Target, a four helix bundle protein from a Chloroflexota bacterium (possibly one domain of it): MAEKRMVPGKKDVPYDLRERTFLYSVWAIKWVRTLPRDLATQIAARQFLESATSVGSNVEEADGADTQKDRVYKWTLSRKEAREARYWTRVICASGSDSTEGRALEQESTELVNILSALIRKGRSSLNAV

Starting design, an 80-residue minibinder: MDEEFVVDEDDDDGDELFAYVDADGEAFFLPPKYGQLIRITESGNSITAYVYYIPVDEKDSPEELKKIAEEKIKKIKEEE

Here is the predicted structure of the unmutated complex.
């Protein structure tokens, strides 16, 4: 039985969602700074960065929402942005910027999509209960 | 098995997301392709997402995935 999906060195430490998405935004900025400055790469990097930083901003807006319905809506927007950021990470890596850091960002985007999906499902169950 | 397990097809994103509810009513979430078991807790305004890694194979049936998830949940609850 293979444990191919383990991240070496990562500990079982619970992450506050707001902190995790904040750190993801910081990571996205740092990675973009390392990318080539040609026009095509810069257009893709802009799309990636807009989406990646919007993940955290939508989580912050959900935290400030007045109703559970609005919270869930903001989480769906955050997940949409995480899916888009994941797509642009894949484009950048496949188009000449193959890097372990880009692959790690794709993995984090995937985890954020999954976390947000669980959160949305849990939030929708709460709305249906009352 | 004492927990109510529900296989739910998410109509928003097209990917399956299994939800496992234990006897205490706590939900754990398994996206079947990613080897992740997700537990979300809320305390006031804070949301904490726990991601546990489980060994999965693309050929695992839903029944095998359910068994793997149940074993992991037992271990998690024993440590509490």
């Amino acid at each position: 039985m293979a444990e191919k999906r383990m991240v070496p060195g990562k500990k079982d430490v619970p992450y506050d969602l707001r902190e995790r998405t904040f750190l993801y935004s910081v990571w996205a900025i740092k990675w973009v700074r390392t990318l080539p400055r040609d026009l095509a790469t810069q257009i893709a990097a802009r799309q990636f960065l807009e989406s990646a930083t919007s993940v955290g901003s939508n989580v912050e807006e959900a935290d400030g929402a007045d109703t559970q319905k609005d919270r869930v809506y903001k989480w769906t927007l955050s997940r949409k942005e995480a899916r888009e950021a994941r797509y642009w990470t894949r484009v950048i890596c496949a188009s000449g910027s193959d890097s372990t850091e880009g692959r790690a960002l794709e993995q984090e985007s995937t985890e954020l999509v999954n976390i947000l999906s669980a959160l949305i499902r849990k939030g929708r169950s709460s709305l249906n209960a009352v | 098995m004492d927990e109510e397990f529900v296989v739910d097809e998410d109509d928003d994103d097209g990917d399956e997301l299994f939800a496992y509810v234990d006897a205490d009513g706590e939900a754990f979430f398994l996206p079947p392709k990613y080897g992740q078991l997700i537990r979300i807790t809320e305390s006031g305004n804070s949301i904490t997402a726990y991601v546990y890694y489980i060994p999965v194979d693309e050929k695992d049936s839903p029944e095998e995935l359910k068994k793997i998830a149940e074993e992991k949940i037992k271990k998690i609850k024993e440590e509490e």

The site combined a helical face of the target with a loop near its N-terminus. On the helical face, binder F29, I38 and I40 lay against a patch centred on target A118, while binder P31, Y34 and Q36 met target N114. Along the loop, binder strand 5 formed backbone hydrogen bonds, from I47 to target L17 and from A49 to target Y15. Acidic binder residues formed salt bridges with target R71, R83, R121 and R124. All structures and binding effects described here were computed, and none was measured. Each variant was made from the running best, initially the starting design, and edits always refer to the binder.

Against the running best, K33V was predicted to leave a poorer binder. K33 sat in a binder loop with no persistent target contact, and the valine only grazed target K4. Elsewhere, binder F29 lost its packing on target K122 and binder I38 lost target A118, although new contacts appeared, including a salt bridge from binder E42 to target K122. A β-branched residue may have altered the loop and disturbed the neighbouring strands, but the contacts at position 33 did not themselves explain the result. The edit was dropped.

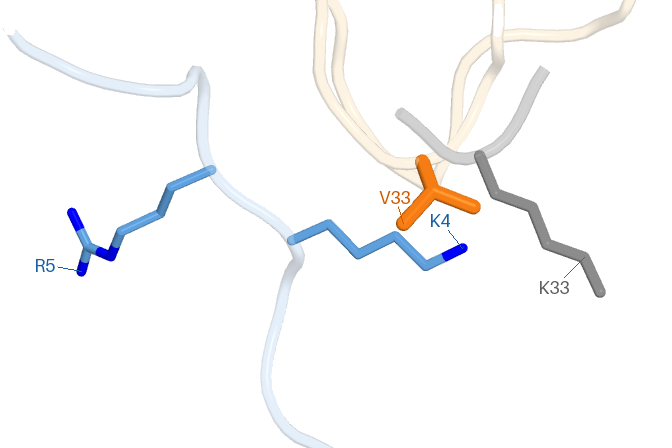
K33V near target K4 and R5, with the old side chain in gray, the new one in orange and target residues in blue. These views use one predicted model apiece and draw its polar contacts as dashes; the description keeps to bonds found in a majority of the models.

Y34E was evaluated next, and this binder was predicted to bind about as strongly as the running best. The loop tyrosine had packed against target T110 and N114, whereas the glutamate kept only T110. The aromatic ring and its contact with N114 therefore appeared dispensable, at least with this replacement. With no clear gain, Y34 was retained.

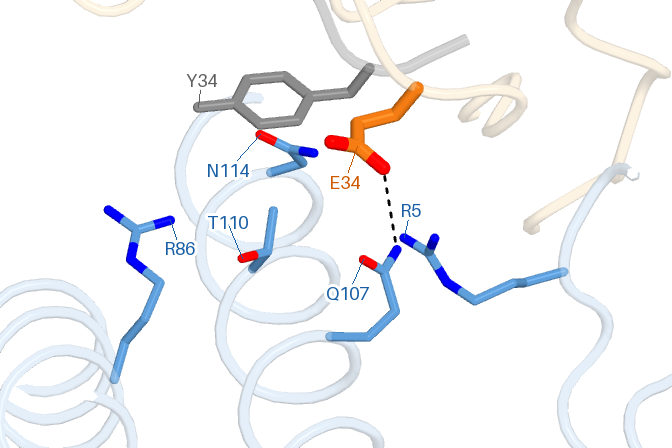
Y34E with target R5, R86, Q107, T110 and N114.

With Y34Q, the model suggested that the binder may well bind the target less avidly. The glutamine formed a hydrogen bond to target N114 but no longer packed on T110. Binder L17 also left target S117, while binder G25, A27 and E42 picked up contacts with target K122. Since the similarly sized glutamate had kept T110 and was tolerated, packing on that threonine may have mattered more than an added hydrogen bond. The edit was not kept.

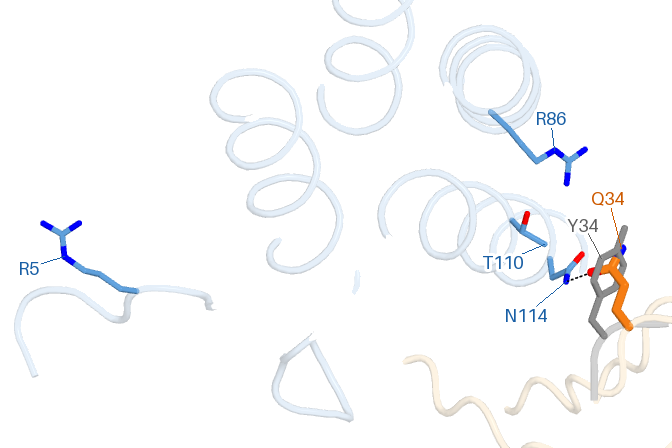
Y34Q with target R5, R86, T110 and N114.

S46G was predicted to yield a poorer binder than the running best. The serine, in strand 5, had hydrogen-bonded to target D16, and the glycine made no lasting contact. A hydroxyl is a natural partner for a carboxylate, and glycine also tends to destabilize β-strands. Either effect could have been costly immediately beside the backbone pairing with the target loop. S46 stayed in place.

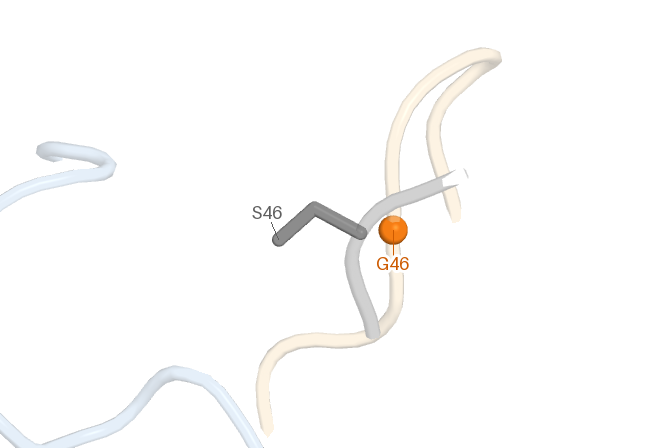
S46G, with the old binder laid onto the new pose and no target residue close enough to be drawn.

On evaluation, Y34P gave a binder expected to bind more weakly than the running best. Proline retained neither of the tyrosine's contacts, with target T110 or N114. Its short ring has little reach and restricts the backbone of a loop. As with glutamine, the setback coincided with loss of T110, which supported the inference that position 34 needed to reach that residue. The variant was discarded.

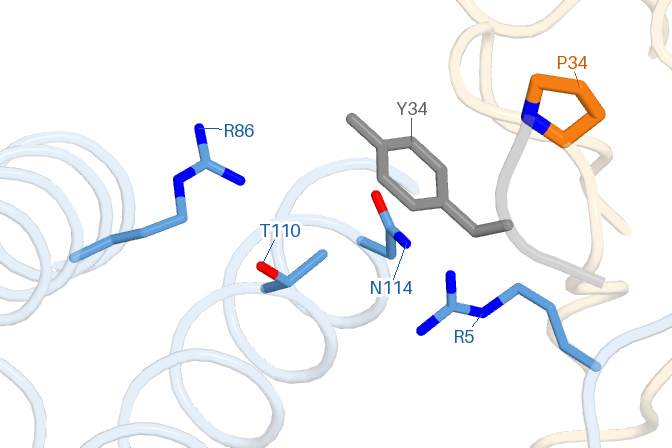
Y34P with target R5, R86, T110 and N114.

With A49F, the binder was likely, by prediction, to bind less avidly. The alanine in strand 5 had paired its backbone with target Y15 and rested its methyl group on target I115. Phenylalanine preserved both interactions and added packing on target Y15, L17 and R20. Nearby contacts rearranged, with binder T48 leaving target P14 and binder Y50 and V51 gaining target V13 and Y15, respectively. The extra contacts brought no benefit, perhaps because the ring crowded the space where the target loop met the helical face. A49 was retained.

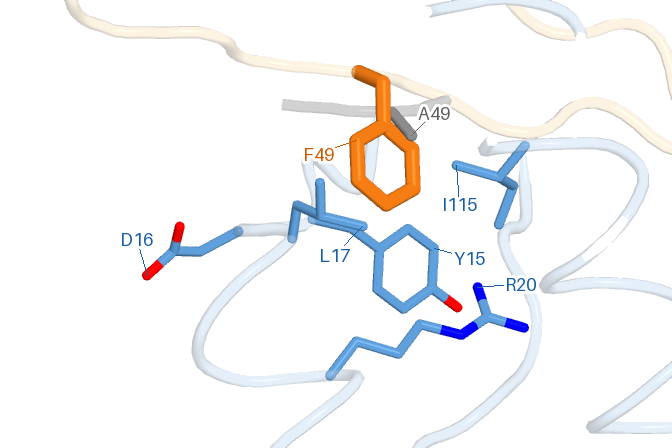
A49F with target Y15, D16, L17, R20 and I115.

Relative to the running best, P31N was predicted to produce a better binder. The proline in strand 3 had packed on target N114, which the asparagine touched only lightly in this model. Other contacts changed more: binder Q36 gained packing on N114, and binder A27 and E42 engaged target K122, while binder L17 left target R121 and binder T48 left target P14. Replacing proline restores a backbone NH and frees the strand, which may have let its neighbours settle against the helix. An amide side chain is also a plausible partner for N114. P31N was carried forward in the new running best.

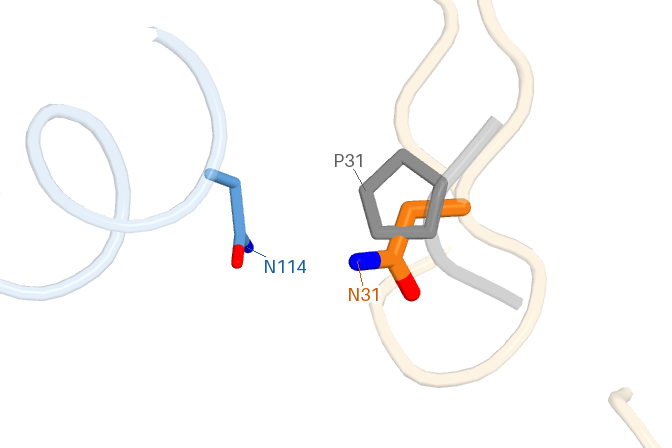
P31N beside target N114.

T48F was then evaluated, and the resulting binder was computed to bind more strongly than the running best. The threonine in strand 5 had only brushed target Y15, whereas the phenylalanine packed on both Y15 and D16. Binder I40 also gained target L119, and binder A27 lost target K122. Side chains alternate between the faces of a strand, so position 48 pointed away from the side occupied by A49. There a large ring probably had room to cover the target loop without forcing it aside. The running best now carried P31N+T48F.

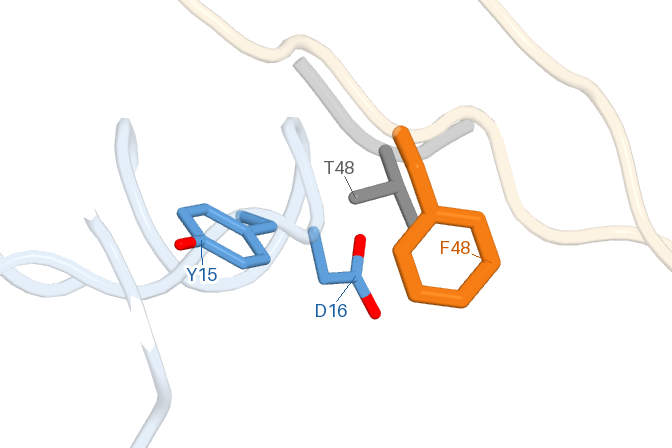
T48F with target Y15 and D16.

With A49L, the prediction was that the binder would bind far less avidly. Leucine kept the backbone hydrogen bond to target Y15 and the packing on I115, and added a contact with target L17. However, the binder shifted on the target, and binder V6, which packed on target R121 in the running best, lost that contact. Together with A49F, this suggested that the space over I115 suited a methyl group and accommodated larger hydrophobic side chains poorly. The edit was rejected.

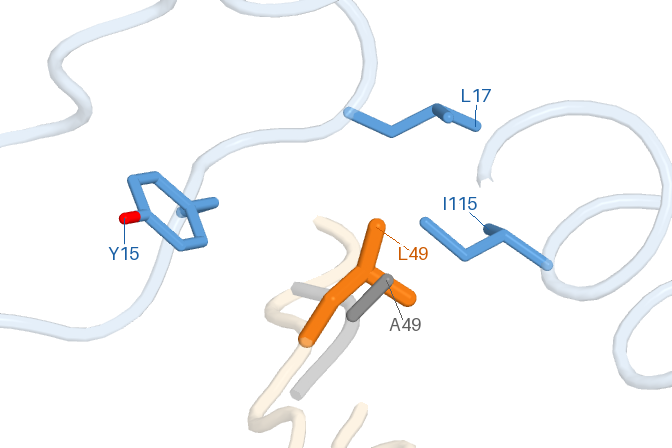
A49L with target Y15, L17 and I115.

Against the running best, A23S was predicted to leave binding essentially unchanged. Neither alanine nor serine at this loop position held a contact with the target. The only difference was that binder D8 replaced V6 in packing on target R121. A small polar substitution away from the interface had little evident reason to matter, and it was not carried forward.

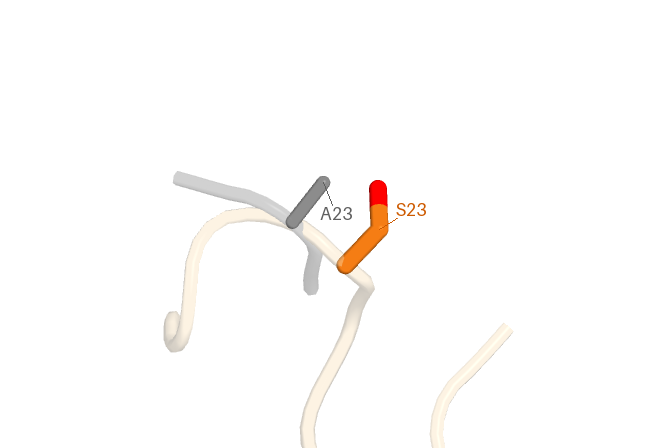
A23S, with no target residue close enough to be drawn.

Evaluation of L17Q gave a binder predicted to bind more weakly than the running best. The binder's loop leucine had packed on target S117, while the glutamine only skimmed N114, S117 and A118. Binder I40 lost target L119 and binder V6 lost target R121, despite new contacts from binder D8 to R121 and from binder A27 to target K122. A nonpolar side chain probably sealed this edge of the interface better than an amide that found no hydrogen-bonding partner on the target. The leucine was kept.

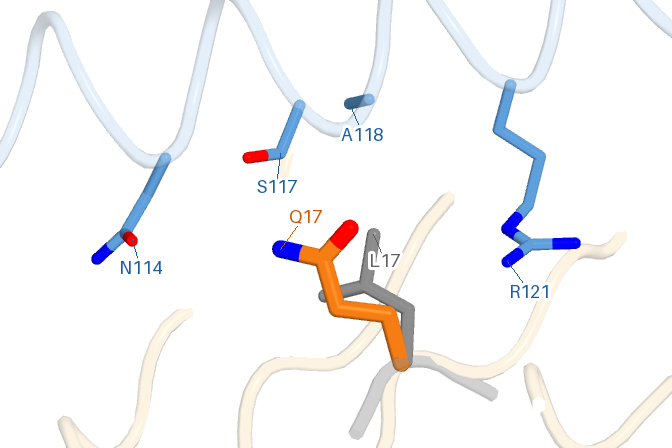
Binder edit L17Q with target N114, S117, A118 and R121.

With E9N, the modelled binder may well bind the target just as before. Position 9 lay in the binder's acidic loop, but neither glutamate nor asparagine engaged the target consistently, so removing the charge broke no salt bridge. Binder V6 again lost target R121, here without apparent cost, which suggested that this contact was a minor one. The running best was unchanged.

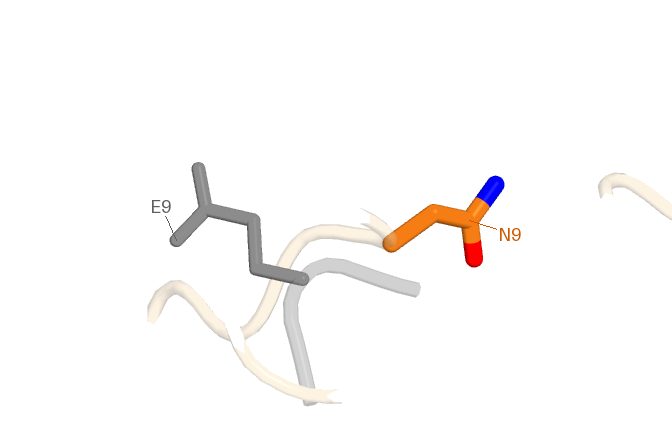
E9N, with no target residue near enough to be shown.

I47L was predicted to leave the binder about level with the running best. The isoleucine in strand 5 had paired its backbone with target L17 and packed on target L17, W75 and L119. Leucine kept the backbone bond and the packing on W75 and L119, giving up only the packing on L17. At target N114, binder N31 gained a contact as Y34 lost one. This hydrophobic pocket appeared to accept either aliphatic isomer, and I47 was retained.

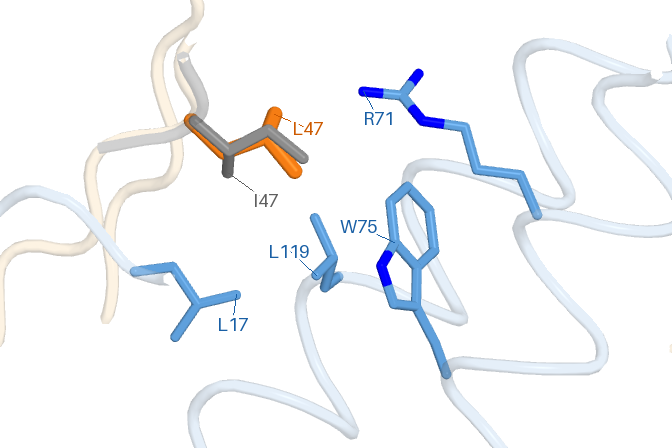
I47L with target L17, R71, W75 and L119.

When D13I was evaluated, the binder was expected to bind much more weakly than the running best. The loop aspartate had formed a salt bridge with target R83, which the isoleucine scarcely reached. Binder Y50 also lost target Y15, and binder V6 lost target R121. The edit removed a complementary charge and put a hydrophobic group in a highly polar loop. The contrast with E9N suggested that an acid mattered where it had a specific partner, more than as a contribution to net charge. D13 was kept.

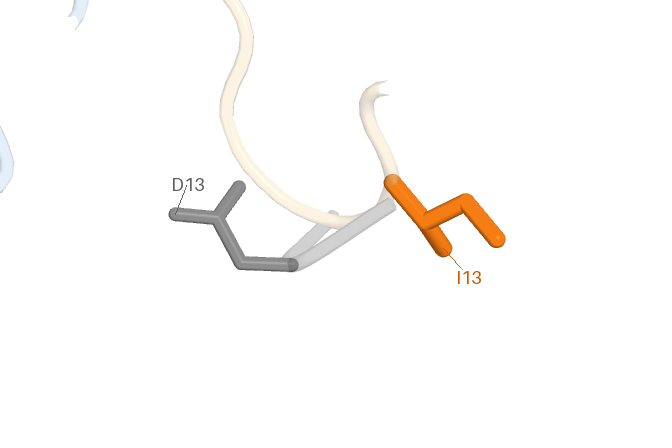
D13I, with the old binder laid onto the new pose and no target residue close enough to be drawn.

With Y34F, the binder was predicted to bind about as avidly as before. Phenylalanine kept the packing on target T110 and lost that on N114, which binder N31 took up. The tyrosine hydroxyl thus seemed unnecessary. Across the replacements at this position, those that kept T110 (glutamate and phenylalanine) were tolerated, and those that lost it (glutamine and proline) fared worse. The edit was not adopted.

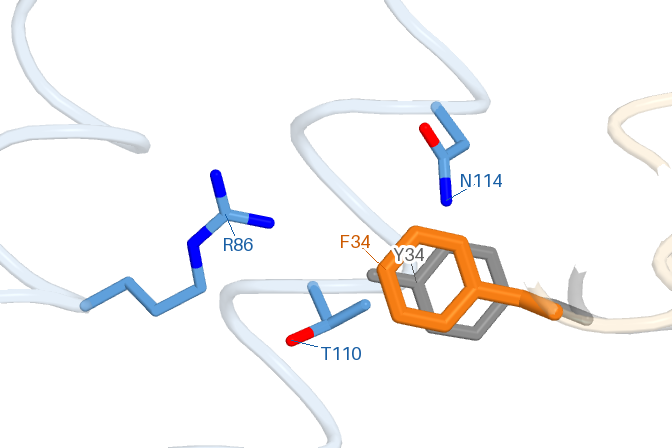
Y34F with target R86, T110 and N114.

Against the running best, I47F was predicted to leave a much poorer binder. The backbone bond to target L17 and the packing on W75 and L119 persisted, but the ring exchanged packing on L17 for a contact with target R71. Binder Y50 moved from target Y15 to P14, and binder Y34 left target N114, among other rearrangements. Leucine had lost the same L17 packing without penalty, so the likelier cause was a rigid ring too bulky for the pocket, which disturbed the adjoining strand. The variant was discarded.

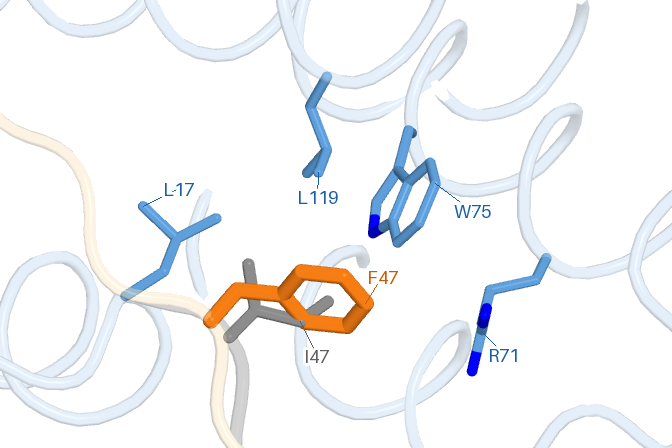
I47F with target L17, R71, W75 and L119.

F29A was evaluated, and this binder was computed to bind far more weakly than the running best. The phenylalanine in strand 3 had spanned target A118, R121 and K122, whereas alanine reached only A118. The binder shifted, and strand 5 lost both the backbone bond from A49 and the packing from Y50 to target Y15. New salt bridges from binder D10 and D12 to target R79 and R83 did not compensate. The ring probably anchored the binder by covering the small A118 and the aliphatic stems of the flanking basic residues. F29 was retained.

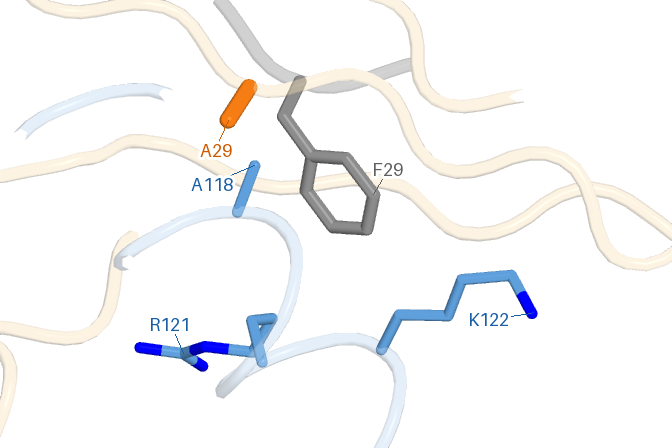
F29A with target A118, R121 and K122.

The best design overall carried P31N+T48F and was predicted to bind far better than the starting design. Its interface was modelled with confidence and included a hydrogen bond from binder N31 to target N114.

Final design: MDEEFVVDEDDDDGDELFAYVDADGEAFFLNPKYGQLIRITESGNSIFAYVYYIPVDEKDSPEELKKIAEEKIKKIKEEE

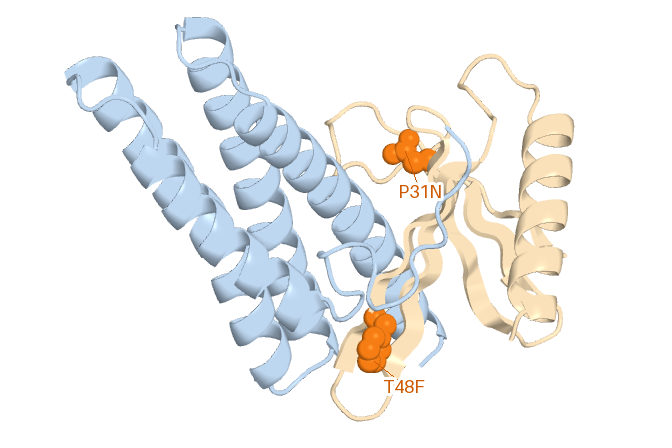
The whole final complex, with the target in pale blue, the binder in pale orange and the side chains changed from the start as orange spheres.

Taken together, the predictions favored a binder that paired a strand with target Y15 to L17 while covering the helical face around I115, A118 and L119. Along that strand they favored serine over glycine at position 46, isoleucine or leucine at 47 against target W75 and L119, an aromatic ring at 48 over target Y15 and D16, and alanine at 49 against target I115. On the helical face they favored phenylalanine at 29 across target A118, R121 and K122, leucine at 17 against target S117, asparagine over proline at 31, and a side chain at 34 that packed on target T110. Binder I38 and I40 supplied further hydrophobic cover but were not varied. At the basic rim, an aspartate at 13 facing target R83 was favored, while positions 9 and 23 tolerated the changes tried. The predictions argued most strongly against a ring at 47, added bulk at 49, truncation at 29 and a hydrophobic replacement for D13, and also against valine at 33 and glutamine at 17, or glutamine or proline at 34.